Side-chain edits in a minibinder for a DUF722 domain-containing protein

A surface crowded with lysine and arginine is an awkward site for a binder, because charged groups give up their water on burial and need well-placed partners in return. The site studied here, on a DUF722 domain-containing protein, mixed such residues with a few acidic and aromatic ones, mostly on helices. All structures and binding effects were computed, so they may be mistaken.

Target sequence: MSKRLTKAQFQYIEDELRHYHETKNEMERLRLNVITGSIYREHVDENIGGSSSGGISNQVEQRTLLLDMDQQINRMKQLISAIDKTISNLNDEEKQLIHFRYWDRSKPTWTWIAIKLNMSESTAKRKRKVIVYEVARRLGY

Starting binder, 81 residues: PTFEELRNSPELLEMFVEDVVDDFMALDAEENFRETLRFFAGTSIADEVKEILRELLVAPDEELEALEERLYRVVKAYLEQ

A model of the two together, with the target as the first chain:
Amino acid sequence: MSKRLTKAQFQYIEDELRHYHETKNEMERLRLNVITGSIYREHVDENIGGSSSGGISNQVEQRTLLLDMDQQINRMKQLISAIDKTISNLNDEEKQLIHFRYWDRSKPTWTWIAIKLNMSESTAKRKRKVIVYEVARRLGY
Amino acid sequence: PTFEELRNSPELLEMFVEDVVDDFMALDAEENFRETLRFFAGTSIADEVKEILRELLVAPDEELEALEERLYRVVKAYLEQ
């Protein structure tokens, strides 16, 4: 590796790997809220004619929130895409490593992971490092 | 790796030291600290390595290369005894 990540970048990517499935669920939840909010906003707009100036302020605020949610969805999509593409290039052993390291509820130790995958702890940690750096590269770090 | 493997390959030693430093950037840095201390336990450099690792835990990013070089020199000198 010719360029070292900062501690903040490395830890951020590990955090996002740990929360990968939650991020996908949140992205879908937000996408549904944007769609539902658009439908609800149309019905509210049809009724605003009976209300005074307060309705206009509420519409501007609501549109701002929907745009912010859309931007969050796009950021989550970019993150998920970088992880998906990184994982797609891994062999089965490396995919198991990522599963045990980040997604297994038992949170197994490096000793257990190394034994399970028939490799040394240092080899396992090195493979983890390479994977984190590949995600970073795809995010533009 | 074993001390013999590190003694016989400067490239492996460089990679080992780089990996130790990079592991301190990870979310499991405290576990890696203890494991690294265990690796050097009983050697004449155990206390100096411990001090370098303590610095790695709190070092800003711009100091990592200097600490890596320091760790490399300490371990290399020990291996050449």

The starting binder met the target mainly through its second helix and the following loop, with further contacts from its later helices. Each trial was compared with the baseline, the best design up to that point, and no edit was tested alone. Edited residues below belong to the binder, and their contact partners to the target.

In trial 1, V21L + L27I + D28T ranked far lower than the starting design, with no reliable binding arrangement predicted. Asp28 had formed salt bridges with target Arg101 and Arg128 and a hydrogen bond to Trp110, and neutral threonine cannot replace the charge pairs. Isoleucine may also have disturbed the packing Leu27 had made against Gln11, Glu14, Asp15 and Arg18. Val21 had only grazed Arg4.

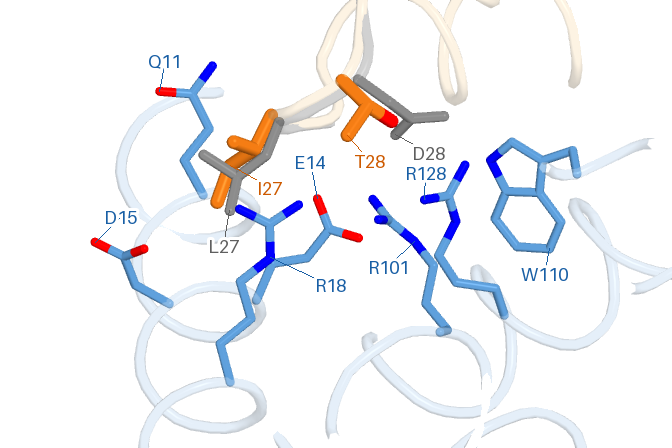
L27I and D28T overlaid on the baseline complex near target Glu14, Arg101, Trp110 and Arg128, with old side chains gray, new ones orange and target residues blue. Each close-up shows one of several predicted models, with close polar atoms joined by dashes; some don't hold up in repeat predictions, and the text doesn't count them.

Trial 2, D22E + L56Q + D61Q, had a strongly negative predicted effect and left the binder's placement uncertain. Asp22 had bridged target Arg4 and Lys129. Glutamate keeps the charge but is one carbon longer, possibly too long here. Asp61 had packed on Thr6 and hydrogen-bonded to the Lys7 backbone, while Leu56 had bonded to Lys7 through its own backbone.

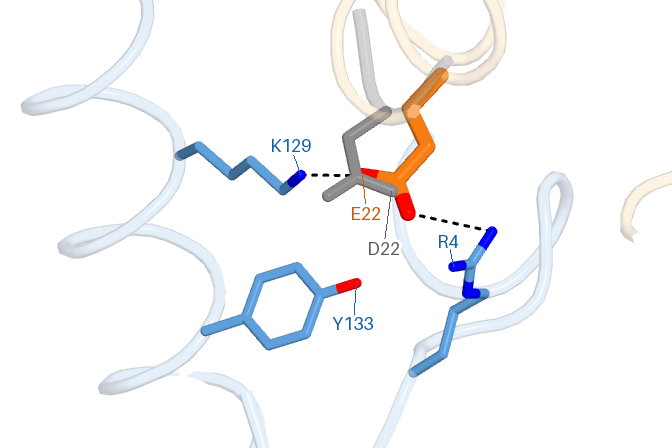
D22E beside target Arg4, Lys129 and Tyr133.

Trial 3, M25L + V49I + R73N, ranked far higher and became the baseline. Leu25 retained methionine's packing on target Arg4, Lys7 and Phe10 and the backbone hydrogen bond to Gln11, but lost contact with Leu5 and Thr6. Positions 49 and 73 had no persistent target contact before or after. The contacts did not explain the gain; a less flexible side chain at 25 or a change within the binder's fold could have contributed.

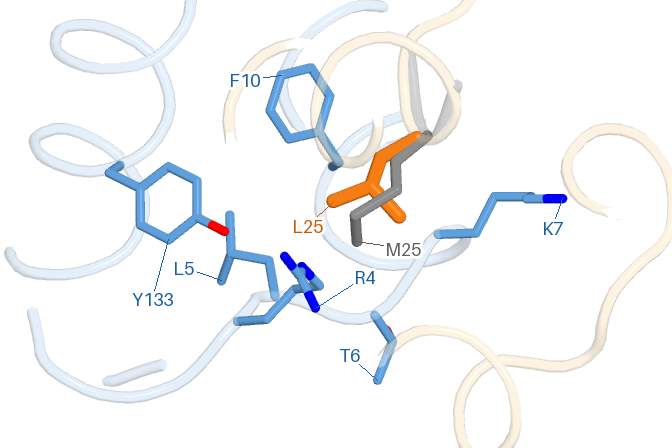
M25L among target Arg4, Leu5, Thr6, Lys7 and Phe10.

In trial 4, P1L + E18R + D22T was far inferior by the score and yielded no dependable complex. Threonine removed the charge with which Asp22 had paired with target Arg4 and Lys129. Arginine at binder position 18, where glutamate had brushed the same two residues, probably added repulsion. Pro1 had scarcely reached Ser122.

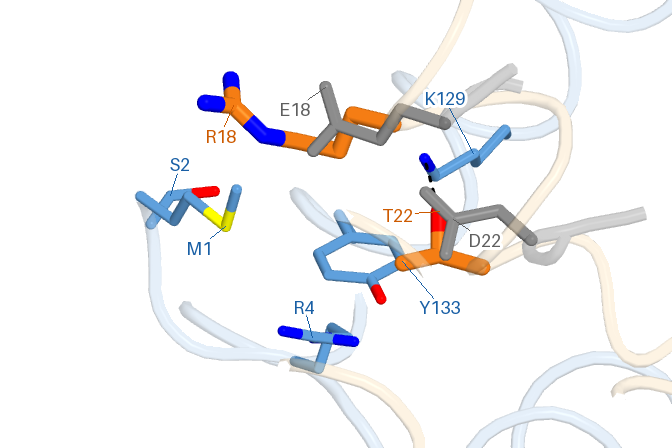
D22T and E18R near target Arg4 and Lys129.

The predicted effect of trial 5, L25F + A26V + L27M, was strongly negative, and the binder could not be placed reliably. Leu25 and Ala26 had both rested against target Phe10, and Leu27 against Gln11 and Glu14. All three positions stayed hydrophobic, so shape was the likelier problem, perhaps through crowding around Phe10.

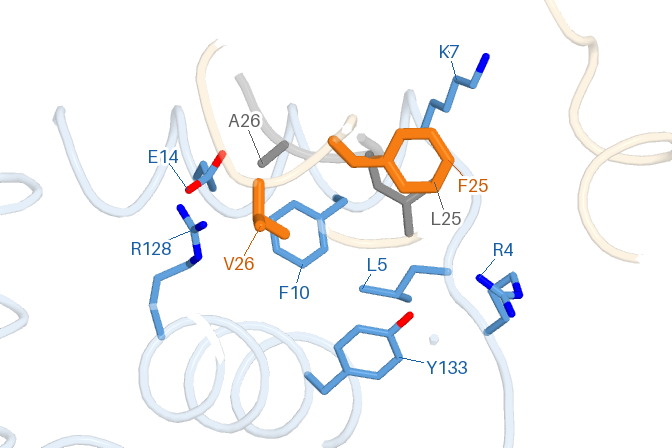
L25F and A26V near target Arg4, Lys7 and Phe10.

Trial 6, D22P + A26L + E65P, ranked far lower, without a well-defined interface. Proline lacks a backbone NH and could have distorted both the second and fifth helices, besides removing the Asp22 salt bridges. Leucine added bulk where Ala26 had met target Phe10. Glu65 had touched Arg4 only lightly.

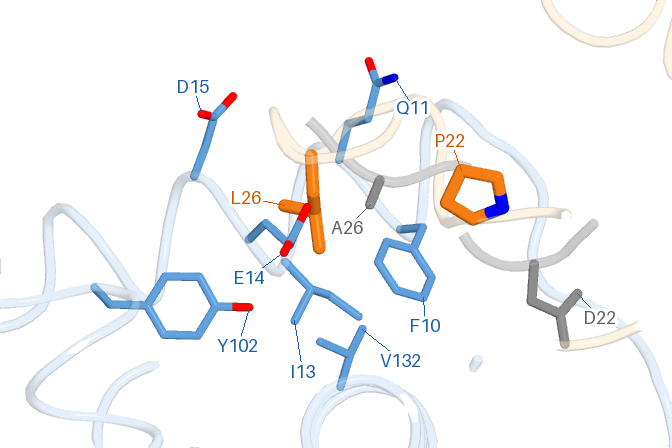
A26L and D22P overlaid on the baseline complex, with target Phe10, Gln11 and Glu14.

In trial 7, L25E + L57R + E65F proved far inferior by the score, with no credible docking. Glutamate might seem suited to target Arg4 and Lys7, but Leu25 had packed against them and Phe10, where burying a charge was probably costly. The other edits put a positive charge near Lys7 and removed a negative one near Arg4.

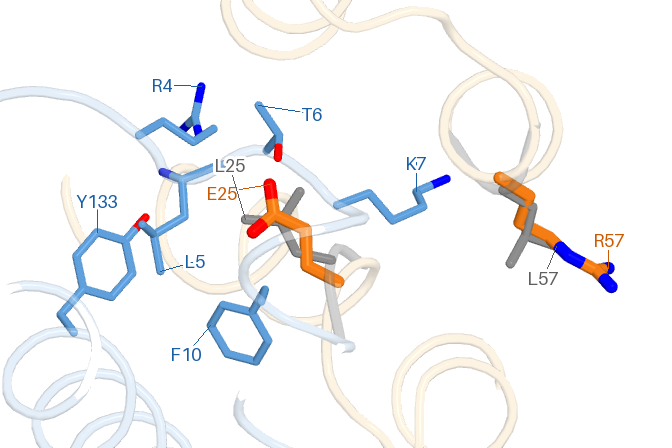
L25E and L57R overlaid on the baseline complex near target Arg4, Lys7 and Phe10.

Trial 8, P1M + L27Q + L64Y, ranked higher and was carried forward as the baseline. Gln27 kept leucine's packing on target Gln11 and Glu14 and the backbone hydrogen bond to Glu14. It added hydrogen bonds to Asp15, Arg18 and the Gln11 backbone, as an amide that both donates and accepts can do. Tyr64 packed on Arg4, which leucine had only skimmed, while Met1 made no lasting contact. Either the polar network or the added packing could have accounted for the gain. In this design, binder Glu65 also formed a salt bridge with Arg4.

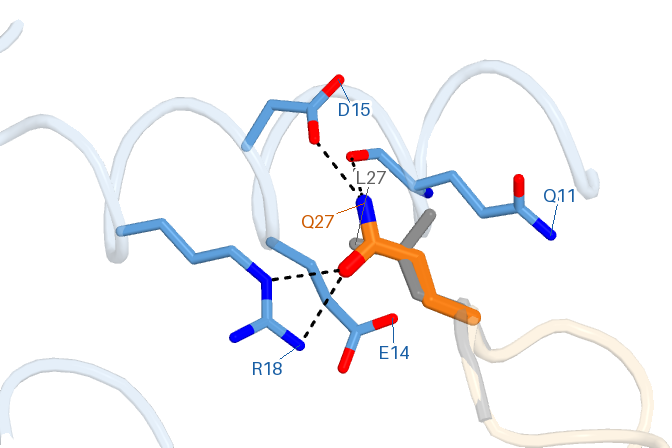
L27Q with target Gln11, Glu14, Asp15 and Arg18.

For trial 9, L25H + D61W + E65N, the predicted effect was large and negative, and the binding geometry was unresolved. Histidine put a polar ring in the Leu25 packing site, and tryptophan replaced the small Asp61 that had bonded to the target Lys7 backbone. Asparagine could not maintain the Glu65 salt bridge to Arg4.

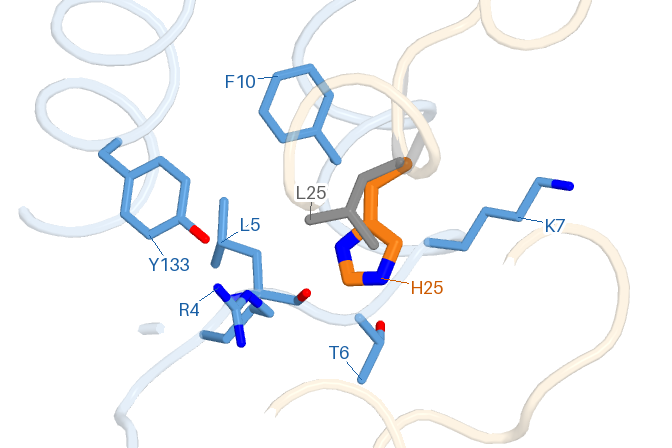
L25H among target Arg4, Lys7 and Phe10.

Trial 10, D19H + D23M + E31F, ranked far below the baseline and gave no trustworthy complex. Asp19 had paired with target Arg126 and Lys129, and Asp23 with Arg128. Losing two carboxylates that faced this basic helix was the likeliest cause, since Glu31 had been marginal to the interface, near Trp110.

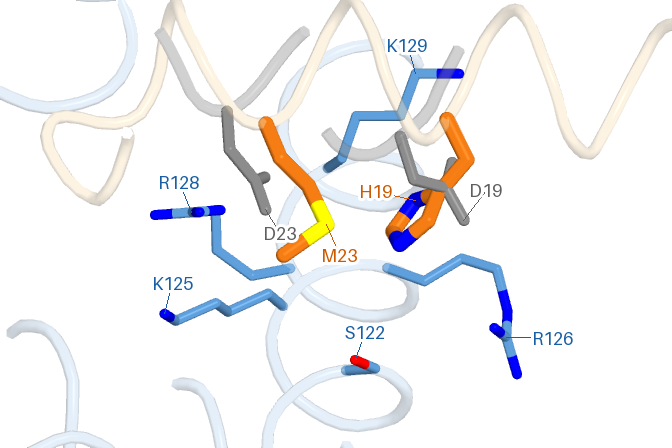
D19H and D23M facing target Lys125, Arg126, Arg128 and Lys129.

In trial 11, D19Q + L25F + D28S was far inferior by the score, again with uncertain placement. Glutamine and serine can form hydrogen bonds but lack the charge behind the Asp19 and Asp28 salt bridges. Phenylalanine also enlarged the side chain packed against target Phe10.

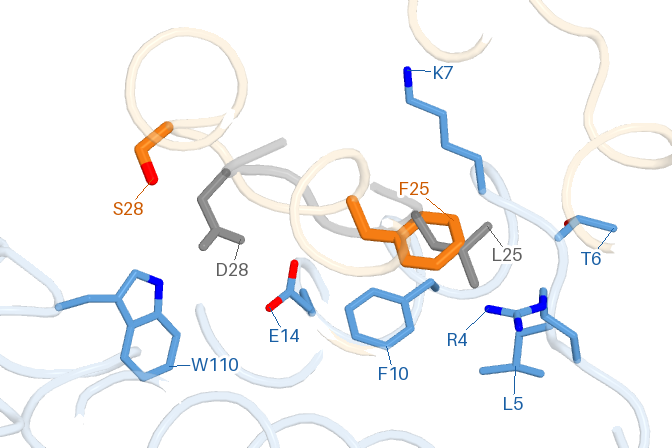
L25F and D28S with target Phe10, Glu14 and Trp110.

Trial 12, L25F + D28P + E35Q, had a strongly negative predicted effect, and no clear interface emerged. Asp28 and Glu35 had lain near the like charges of target Glu14 and Glu121, respectively. Any relief from removing them apparently failed to offset the lost salt bridges to Arg101, Arg128 and Lys125, the constraint of proline, or the bulk of Phe25.

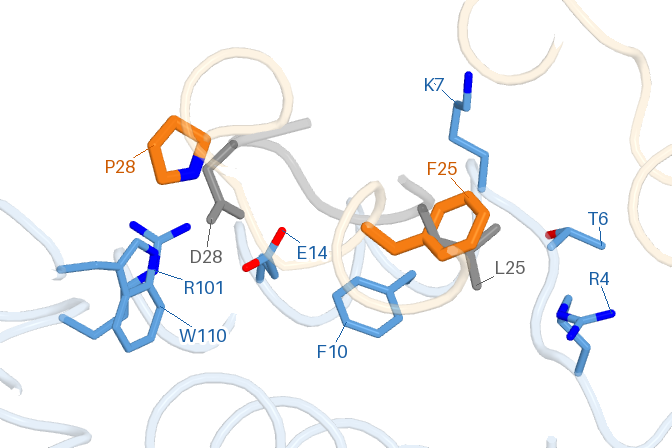
L25F and D28P overlaid on the baseline complex near target Phe10, Glu14, Arg101 and Trp110.

In trial 13, V21I + A26V + Q27G ranked far lower and could not be docked with confidence. Glycine removed the Gln27 side chain with its hydrogen bonds, and probably loosened the loop. Valine may have crowded target Phe10 or shifted the Ala26 backbone bond to Gln11. Val21 had been peripheral.

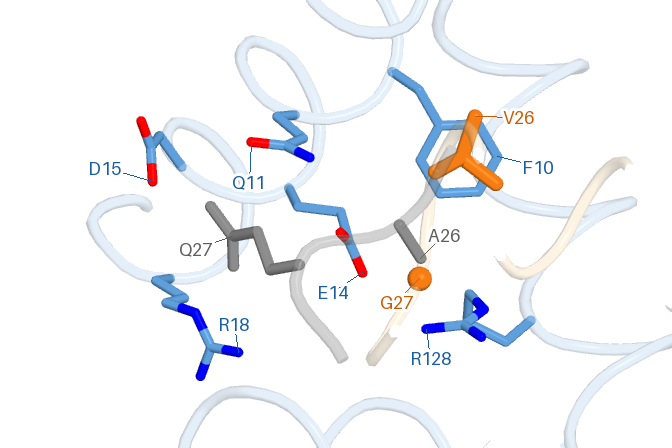
Q27G and A26V overlaid on the baseline complex near target Phe10, Gln11, Asp15 and Arg18.

By the score, trial 14, N32K + L57M + E68M, was far inferior, and its position on the target was doubtful. Asn32 had packed on and hydrogen-bonded to target Lys125, so lysine set like charges side by side. Methionine at 68 gave up a salt bridge to Arg4, whereas Leu57 had hardly met Lys7.

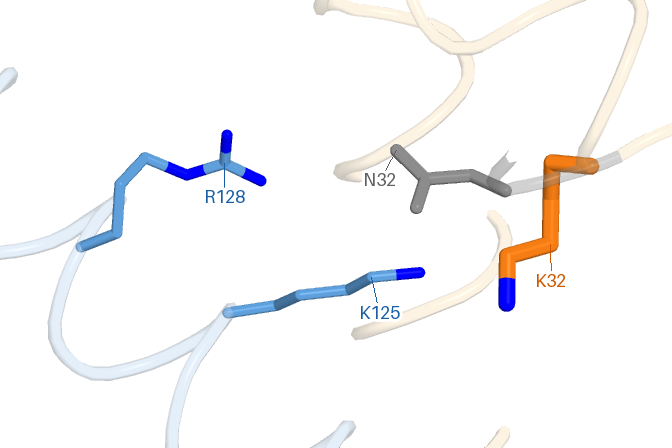
N32K beside target Lys125 and Arg128.

Trial 15, L25F + D28N + D61F, ranked far lower, with no convincing bound arrangement. Asparagine preserved the shape of Asp28 without the charge that had paired with target Arg101 and Arg128, and Phe61 could not reproduce the side-chain hydrogen bond to the Lys7 backbone. Like the earlier Phe25 variants, this one also altered other interface residues, so the ring's own effect remained unknown.

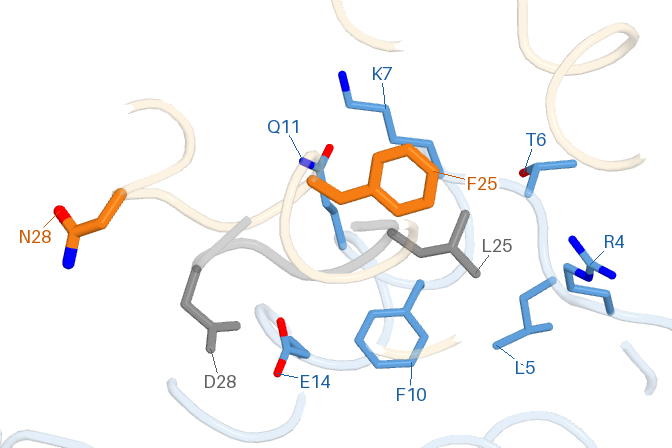
L25F and D28N near target Lys7, Phe10, Gln11 and Glu14.

In trial 16, M15Q + V21D + Y64Q had a large negative predicted effect and produced no reliable complex. Met15 had packed on target Arg126 and Tyr64 on Arg4, and glutamine offered less nonpolar surface to either. Aspartate at 21 might have attracted nearby Arg4, but could also have destabilized the binder's helix.

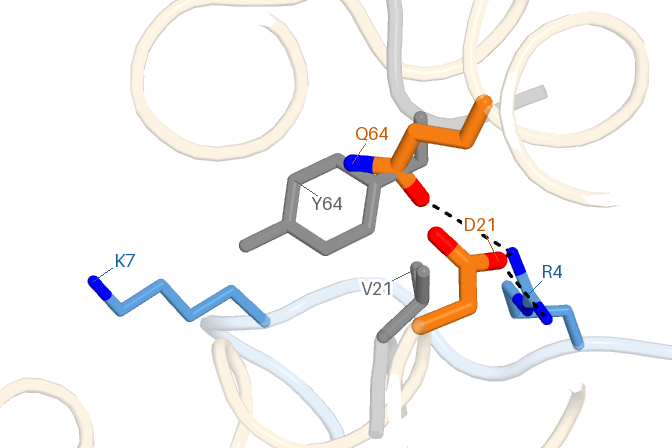
Y64Q and V21D near target Arg4 and Lys7.

The best design was that of trial 8, carrying P1M + M25L + L27Q + V49I + L64Y + R73N. It ranked far higher than the start, and its interface was predicted with confidence.

Final binder: MTFEELRNSPELLEMFVEDVVDDFLAQDAEENFRETLRFFAGTSIADEIKEILRELLVAPDEEYEALEERLYNVVKAYLEQ

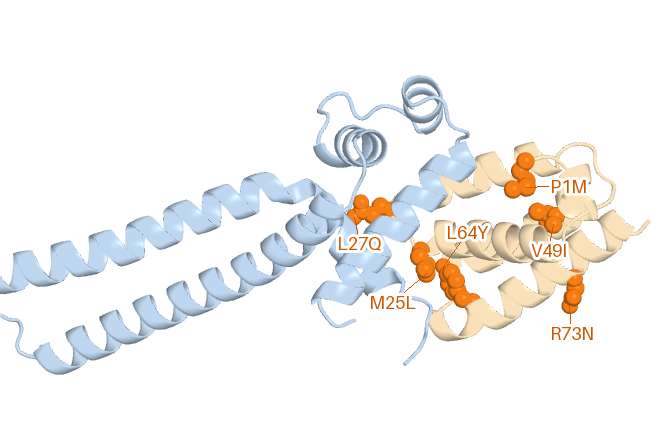
The whole final complex, with the target pale blue, the binder pale orange and side chains that differ from the start as orange spheres.

The predictions favored a binder that met this target's positive charges with carboxylates: Asp19, Asp22, Asp23 and Asp28 against target Arg4, Arg101, Arg126, Arg128 and Lys129, supported by Glu35 at Lys125 and by Glu65 and Glu68 at Arg4. Within that frame, they favored compact hydrophobic residues, Leu25 and Ala26, at target Phe10, and an amide, Gln27, reaching Gln11, Asp15 and Arg18. Binder Met15 and Tyr64 supplied packing against arginines, while Asn32 and Asp61 supplied hydrogen bonds from short side chains.

The predictions disfavored combinations that neutralized the acids or lengthened Asp22, brought positive charge near the target's basic residues, put rings or charge at binder position 25, enlarged position 26, or introduced proline or glycine at the interface. Because every trial combined edits, these preferences remained inferences about individual positions.